Scientist: Which surface of the target, a putative bacterial pterin-4-alpha-carbinolamine dehydratase, does this antibody Fv cover?

The target sequence is MRRRILLSGLAVTGLMGATANGANANNGKLNPQQLAQIVPQGWQVIAGKKLSREFKFKDFVQAFGFMTKVGIAAEKLEHHPEWLNIYNSVSIDLTTHDAGGITSLDIELATKINALL

The starting binder is VH: EVQLQESGPSLVKPSQTLSLTCSVTGDSSRRTAWSWIRKFPGNKLEYMGYIKPSGKPYYHPSLKSRISITRDTSKNQYYLQLNSVTTEDTATYYCASLSLDVWGAGTTVTVSS VL: DIVLTQSPATLSVTPGDSVSLSCRASQSVYALLHWYQQKSHESPRLLIKYAYLLASGIPSRFSGSGSGTDFTLSINSVETEDFGMYFCQQDSDEPYTFGGGTKLEIK

Structure prediction before any mutation:
């Protein structure tokens, strides 16, 4: 699976995009004001860097089933969570590494994860 | 803001290949996956397939043997090819974003002798 | 394949009436059920995402509810621009499918 590229036009670049432009290159990273208006219910912004949410289920089977559905959704978007499962608990963090923070793709996946509950 | 426009022939003969282009303009910086949908006479909608950011396609199983979805990222264009068409392929064809929140205007294709 | 059954097929109303349109899925789609409007000679327009989230620019008289297999689109006080076709769509399981549509028409 290919790495996510943050720039419009699929970024090759930088060429275009992004990087030759110095510190303020548009990489799709959302600013705090944008985030405050669109963060899906139940998710927290951590250090401006990631969306985080913890989910609790009846038992391990329910937690693992949920993770499977999330995995399918993530693979369709080609954007994958960082996550931890302990028994009935699933902790999910979403970030866009190439952007150094949260993009609309993280918001999209978080919203879809909520819809899988 | 992103805009989509389909282009291609309005009339195709049976057994030929239908080829359509979706041109993407405006701010598409956050959308790298695109879908093709068609609407038959009688208001039946069919999700034909999509192309992932990697360029890997997904196809509806009933179309799998005849369909190809490809792209040219340098032109920001996405292509639908449907082989061996019949009159049952007469429909309005739409391109749309993967999440179906942005749609093209649609192009009507008639398959007829 | 997940079948989405919309009812009624046609709904005739007077502007100002409040209406509800039904979509039933043959198996659970969780909340991965979306609603579209299509007027004559136009492209579909997204109304409701994920069962209840109102899309950008859509009037608040539209609302959605449901999860699992039973979903409802509600229009509070129908306006003349609301007449047209309404479709539900699921993206829980491939192949993604649409309902057969409900035609909302003037009485």
């Amino acid at each position: 699976m290919r790495r996510r590229i943050l720039l419009s036009g699929l970024a090759v670049t930088g060429l275009m995009g992004a990087t030759a432009n110095g510190a303020n290159a548009n990489n799709g990273k959302l600013n705090p004001q944008q985030l405050a208006q669109i963060v899906p219910q139940g998710w927290q912004v951590i250090a401006g860097k990631k969306l985080s949410r913890e989910f609790k289920f009846k038992d391990f089977v329910q937690a693992f089933g949920f993770m499977t559905k999330v995995g399918i959704a993530a693979e369709k978007l080609e954007h994958h969570p960082e996550w931890l499962n302990i028994y009935n608990s699933v902790s999910i963090d979403l970030t866009t590494h190439d952007a150094g923070g949260i993009t609309s793709l993280d918001i999209e996946l978080a919203t879809k994860i909520n819809a899988l509950l | 803001e992103v805009q989509l426009q389909e282009s291609g022939p309005s009339l195709v003969k049976p057994s030929q290949t239908l080829s359509l282009t979706c041109s993407v303009t405006g701010d598409s910086s956050r959308r790298t996956a695109w879908s093709w949908i068609r609407k038959f006479p009688g208001n039946k909608l069919e999700y034909m397939g999509y192309i992932k950011p990697s360029g890997k396609p997904y196809y509806h199983p009933s179309l799998k043997s005849r369909i190809s979805i490809t792209r040219d990222t340098s032109k920001n264009q996405y292509y639908l090819q449907l082989n061996s068409v019949t009159t049952e392929d007469t429909a309005t064809y739409y391109c749309a974003s993967l999440s179906l929140d942005v749609w093209g205007a649609g192009t009507t294709v008639t398959v007829s002798s | 394949d997940i079948v989405l059954t919309q009812s009624p097929a046609t709904l005739s109303v007077t502007p100002g009436d409040s209406v509800s349109l039904s979509c039933r899925a043959s198996q659970s789609v969780y909340a991965l059920l979306h609603w579209y409007q299509q007027k004559s000679h136009e492209s579909p327009r997204l109304l409701i995402k994920y069962a209840y989230l109102l899309a950008s620019g859509i009037p608040s008289r539209f609302s959605g509810s449901g999860s699992g297999t039973d979903f409802t689109l509600s229009i509070n006080s129908v306006e003349t621009e609301d007449f047209g076709m309404y479709f539900c769509q699921q993206d829980s399981d491939e192949p993604y499918t649409f309902g057969g549509g409900t035609k909302l028409e003037i009485k």

Colleague: A largely helical, charged surface, with K76 and E78 on one side and E108, K112, A115 and L116 along a helix on the other. Numbering is sequential along each chain; binder residues are marked VH or VL, and unmarked ones are the target's. All structures and outcomes here are computed, not measured.

Scientist: What happens with VH S29N, T32I and Y50W?

Colleague: That variant comes out far behind the start in the prediction, with no reliable pose. VH S29 and T32 in CDR-H1 have no lasting target contact, and VH Y50 in CDR-H2 only grazes K76. The larger side chains may crowd the loops, but none can be singled out.

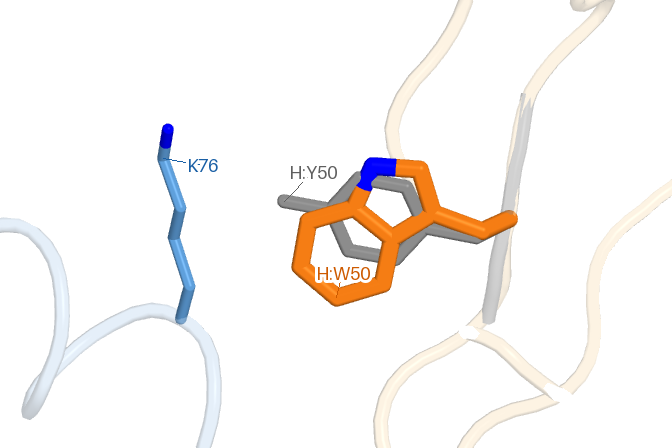
VH Y50W near K76, overlaid on the earlier pose, with the old side chain gray, the new one orange and the target blue. In every panel, a dashed line is a polar contact in that particular model; the description keeps to bonds found in a majority of the models.

Scientist: And VH P53A with VL Y50T and D91G?

Colleague: The prediction puts it behind, in a different pose. VH 53 loses contact with E78. VL Y50 in CDR-L2 hydrogen-bonds to E108 and lies against T111, K112 and A115, whereas threonine meets I38 instead. In CDR-L3, the VL D91 salt bridge to K112 becomes a backbone hydrogen bond. Any of these losses could matter.

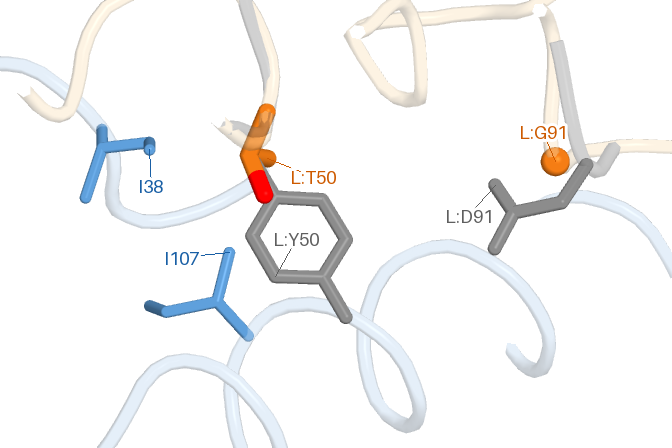
VL Y50T and D91G with I38 and I107, the old binder overlaid on the new pose.

Scientist: What about VH S99I with VL D93M?

Colleague: This pair comes out ahead in the prediction and becomes the best design so far. The pose shifts, and where serine in CDR-H3 only brushes E108, isoleucine rests against it. VL 93 has no lasting contact either way. The added packing plausibly helps, though the changes are not tested separately.

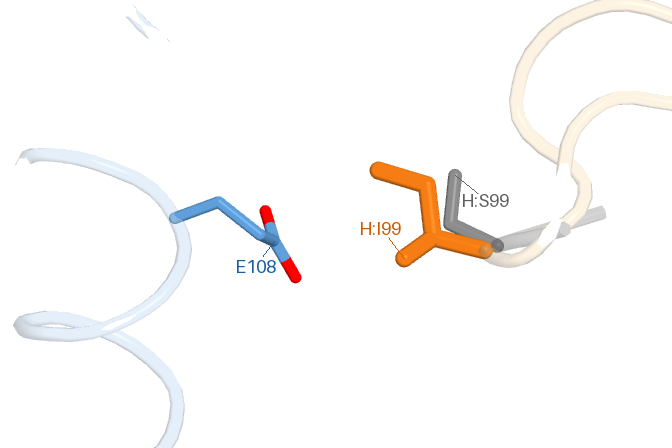
VH S99I beside E108.

Scientist: Building on that, how do VH D27Y, VL Y30Q and VL A31Y fare?

Colleague: They fall far behind in the prediction, without a dependable pose. VH D27 has no regular contact to lose. In CDR-L1, however, VL Y30 lies against K69 and L116, and VL A31 nestles against A115 with a hydrogen bond between backbones. Removing one ring and adding another may spoil that fit.

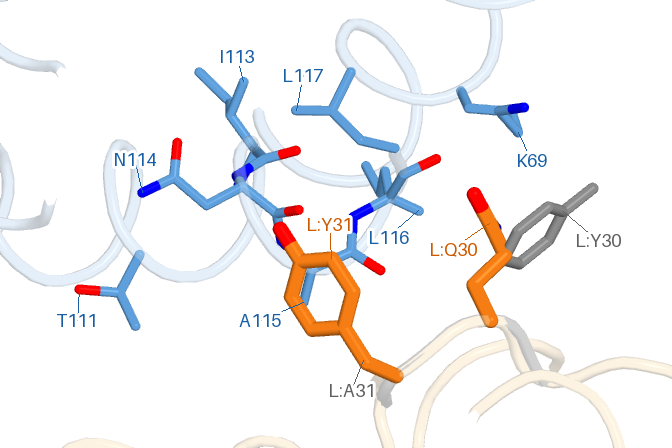
VL Y30Q and A31Y overlaid on the earlier pose, near K69, A115 and L116.

Scientist: And VH S29G with VL Y30N and A31E?

Colleague: Far behind again in the prediction, and no convincing pose emerges. VH S29 is not a contact residue. Asparagine lacks the broad face of VL Y30, and glutamate brings charge up to nonpolar A115, so either VL change could be responsible.

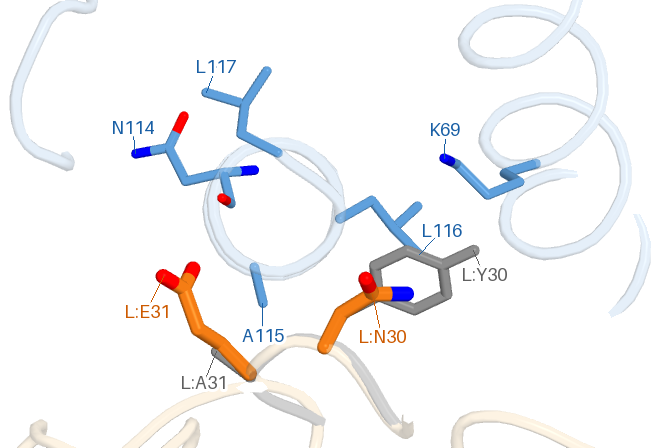
VL Y30N and A31E overlaid on the earlier pose, near K69, A115 and L116.

Scientist: What do VH T32G, P53K and K56S do?

Colleague: They come out ahead in the prediction, and all three are carried forward. With the pose shifted, VH 53 goes from skimming E78 to hydrogen-bonding it through the binder's backbone. VH 32 and 56 stay out of steady contact. Lysine has the backbone NH that proline lacks, but so does the alanine in the earlier variant, so the loop's overall shape may matter too.

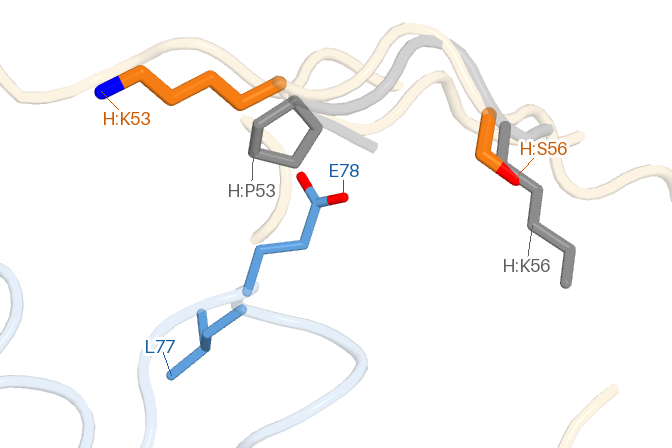
VH P53K and K56S with L77 and E78.

Scientist: What about VL Y30G alone?

Colleague: The prediction leaves it far behind, with no trustworthy pose. Tyrosine rests on K69 in the best design so far, and glycine removes that surface while loosening the loop. This suggests that losing the ring also hurts the glutamine and asparagine variants.

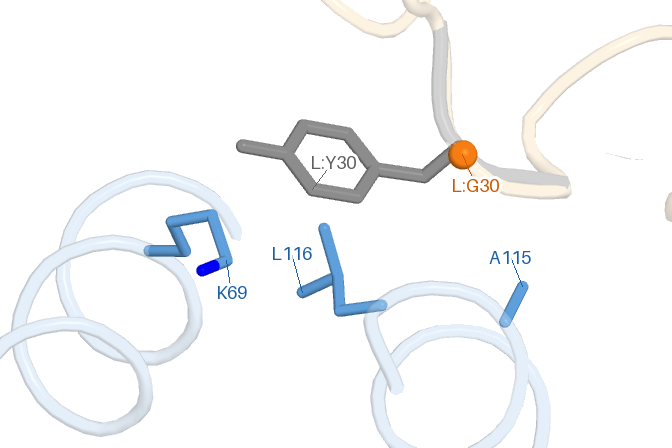
VL Y30G overlaid on the earlier pose, with K69, A115 and L116.

Scientist: How about VH L98W and I99H with VL L32W?

Colleague: That combination lands far behind in the prediction. VH L98 lightly touches K76 and L77, while tryptophan leans on L77 and K112. Histidine keeps the E108 contact. VL W32 retains leucine's packing against K112, A115 and L116, adding A73 and a hydrogen bond to the K112 backbone. But the pose shifts, and VH R30 loses its hold on N27, D98 and L105. The bulk may gain local contacts at the expense of distant ones.

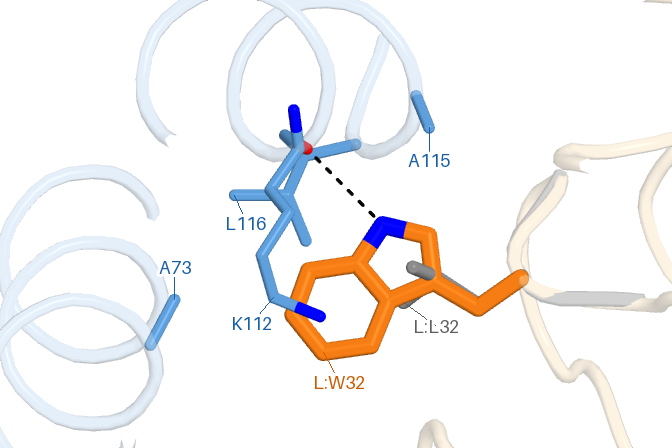
VL L32W with A73, K112, A115 and L116, the old binder overlaid on the new pose.

Scientist: And VL E94L?

Colleague: It comes out behind in the prediction. This CDR-L3 glutamate both touches K76 and forms a salt bridge with it; leucine keeps only the touch. As the pose moves, VL Y96 also stops packing against K76. That lysine seems to prefer an acidic partner.

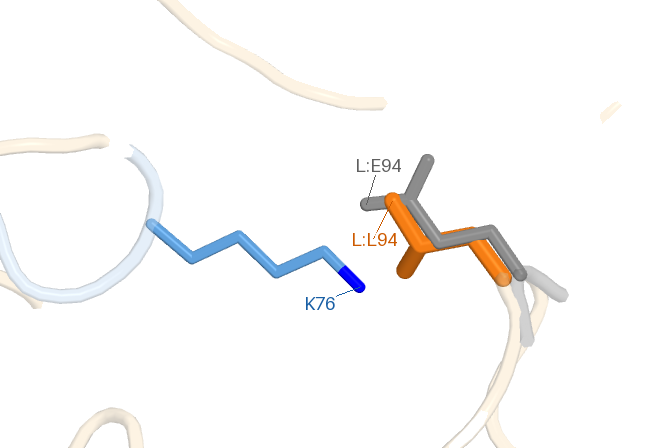
VL E94L beside K76, the old binder overlaid on the new pose.

Scientist: What does VL A31K do?

Colleague: It comes out about level in the prediction and is not kept. Lysine preserves both the backbone hydrogen bond and the packing with A115. Its flexible chain can presumably bend out of the way.

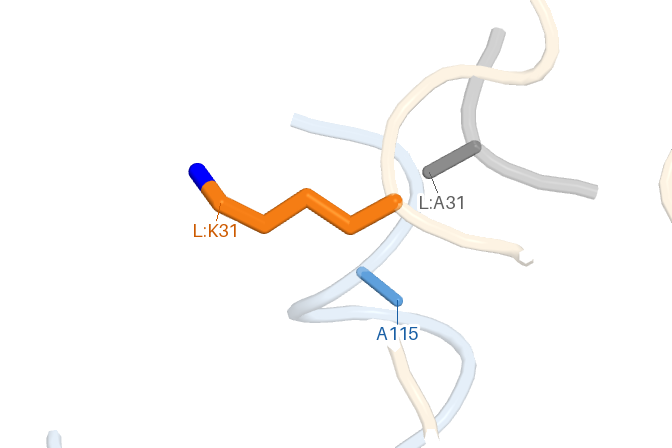
VL A31K beside A115.

Scientist: What about VH Y50E and S54K with VL Y50V?

Colleague: In the prediction they finish far behind, with no credible pose. VH Y50 has only slight contact with K76, but VH S54 hydrogen-bonds to E78 through both backbone and side chain. Lysine lacks that hydroxyl, and valine has neither the hydroxyl that VL Y50 offers E108 nor its ring for covering the helix. The blame cannot be divided.

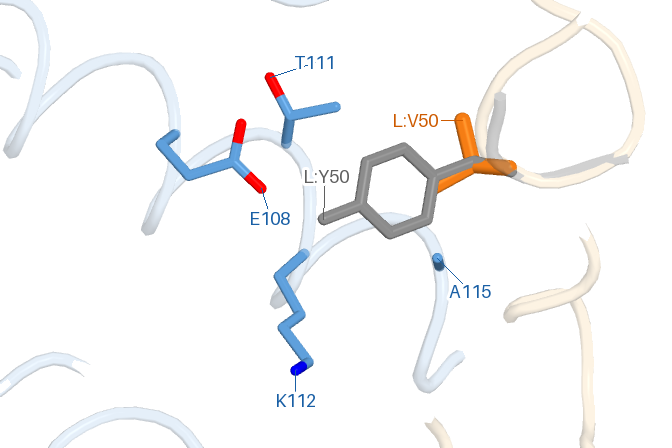
VL Y50V overlaid on the earlier pose, with E108, T111, K112 and A115.

Scientist: And VH K52R with VL A31S?

Colleague: The prediction has them roughly even with the best design so far, which stays. VH K52 in CDR-H2 forms a salt bridge with E75 and lies against K76 and E78. Arginine hydrogen-bonds to the E75 backbone instead and keeps E78, while in the shifted pose VH L98 settles against K76. Serine preserves both A115 contacts. The gains and losses may cancel.

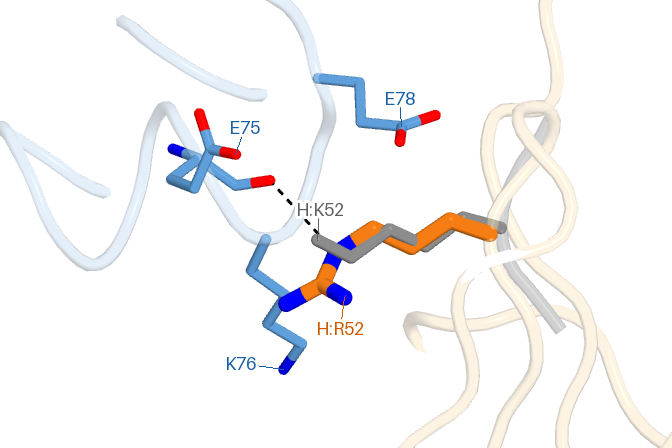
VH K52R with E75, K76 and E78.

Scientist: How does VL A31F fare?

Colleague: It drops far behind in the prediction, and no reliable pose remains. Alanine, serine and lysine all keep the backbone bond to A115, so a rigid ring probably cannot fit that close to the helix. The earlier tyrosine may share the problem.

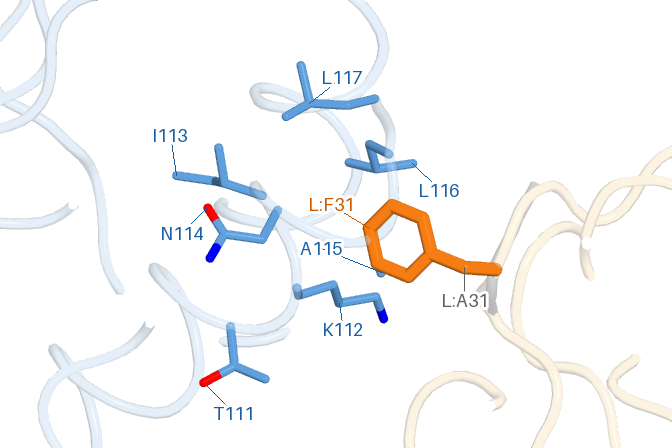
VL A31F overlaid on the earlier pose, beside target residues T111 through L117.

Scientist: What about VL L53E?

Colleague: The prediction places it behind. The pose shifts, but leucine and glutamate at this CDR-L2 position both just graze T111, so the contacts do not explain the loss.

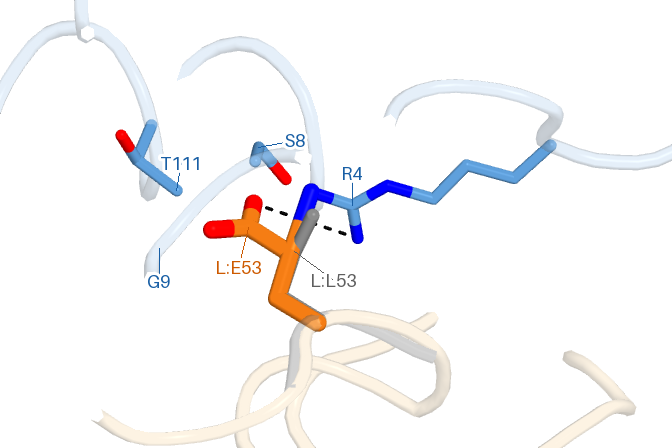
VL L53E with R4, S8, G9 and T111, the old binder overlaid on the new pose.

Scientist: And VH R30D with K52N?

Colleague: Those come out behind in the prediction. VH R30 in CDR-H1 forms a salt bridge with D98, hydrogen-bonds to the N27 backbone and touches L105; aspartate does none of this. Asparagine retains E78 but loses E75 and K76. VH L98 gains packing on K76 as the pose shifts, apparently too little to offset losing two positive charges facing acidic residues.

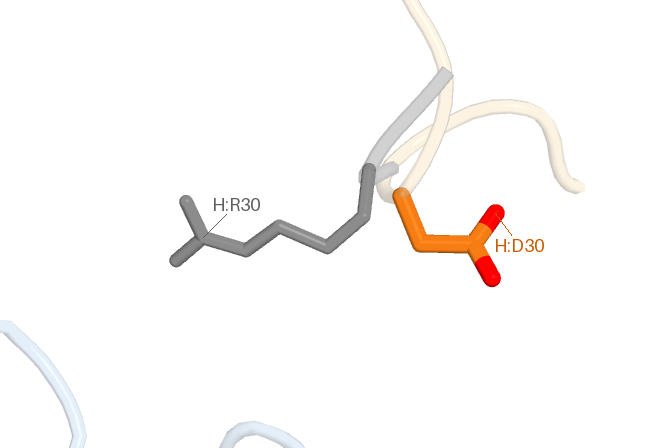
VH R30D, the old binder overlaid on the new pose, with no target residue close enough to draw.

Scientist: What happens with VL Y96D?

Colleague: It comes out ahead in the prediction and is kept. This CDR-L3 tyrosine hydrogen-bonds to K76 and lies against it, whereas aspartate forms a salt bridge. The pose adjusts, and VH L98 packs against K76 too. Charge pairing probably suits this lysine better than the ring does.

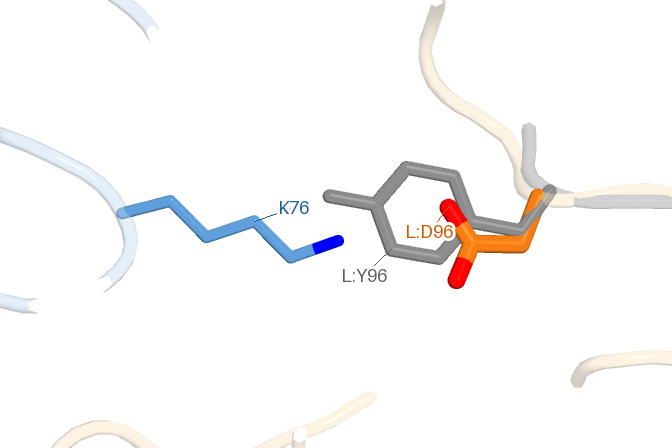
VL Y96D beside K76.

Scientist: Which design is best overall?

Colleague: That last variant, far ahead of the start in the prediction and with a confidently modelled interface. It carries VH T32G, P53K, K56S and S99I, plus VL D93M and Y96D.

Its sequence is VH: EVQLQESGPSLVKPSQTLSLTCSVTGDSSRRGAWSWIRKFPGNKLEYMGYIKKSGSPYYHPSLKSRISITRDTSKNQYYLQLNSVTTEDTATYYCASLILDVWGAGTTVTVSS VL: DIVLTQSPATLSVTPGDSVSLSCRASQSVYALLHWYQQKSHESPRLLIKYAYLLASGIPSRFSGSGSGTDFTLSINSVETEDFGMYFCQQDSMEPDTFGGGTKLEIK

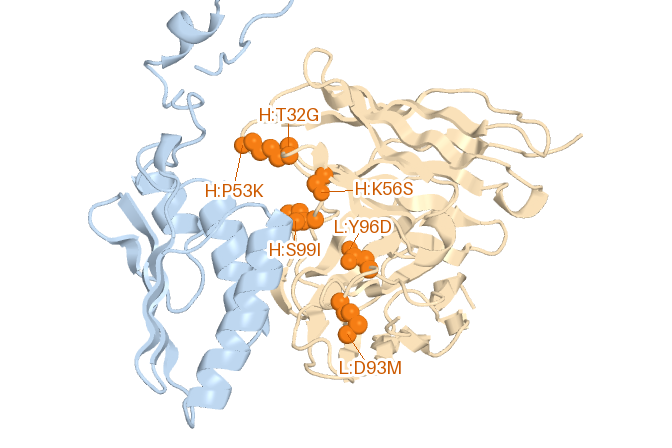
The final complex, with the target pale blue, the binder pale orange and side chains that differ from the start as orange spheres.

Scientist: So what does this target want from a binder?

Colleague: The predictions favor matched charges: VL D96 facing K76, VL D91 facing K112, VH R30 facing D98, and a basic residue at VH 52 near E75. They also favor keeping VL E94, although it is not among the final contacts. E78 takes hydrogen bonds from the VH 53 backbone and VH S54.

For packing, they favor tyrosines at VL 30 and VL 50, leucine at VL 32, and moderate aliphatic side chains at VH 98 and 99. VL 31 tolerates a small or flexible residue that preserves the backbone bond to A115. Several of these preferences rest on grouped changes and are less certain.

The predictions argue against a ring at VL 31, stripping the ring from VL 30, glutamate at VL 53, removing charged partners, and adding several bulky side chains at once.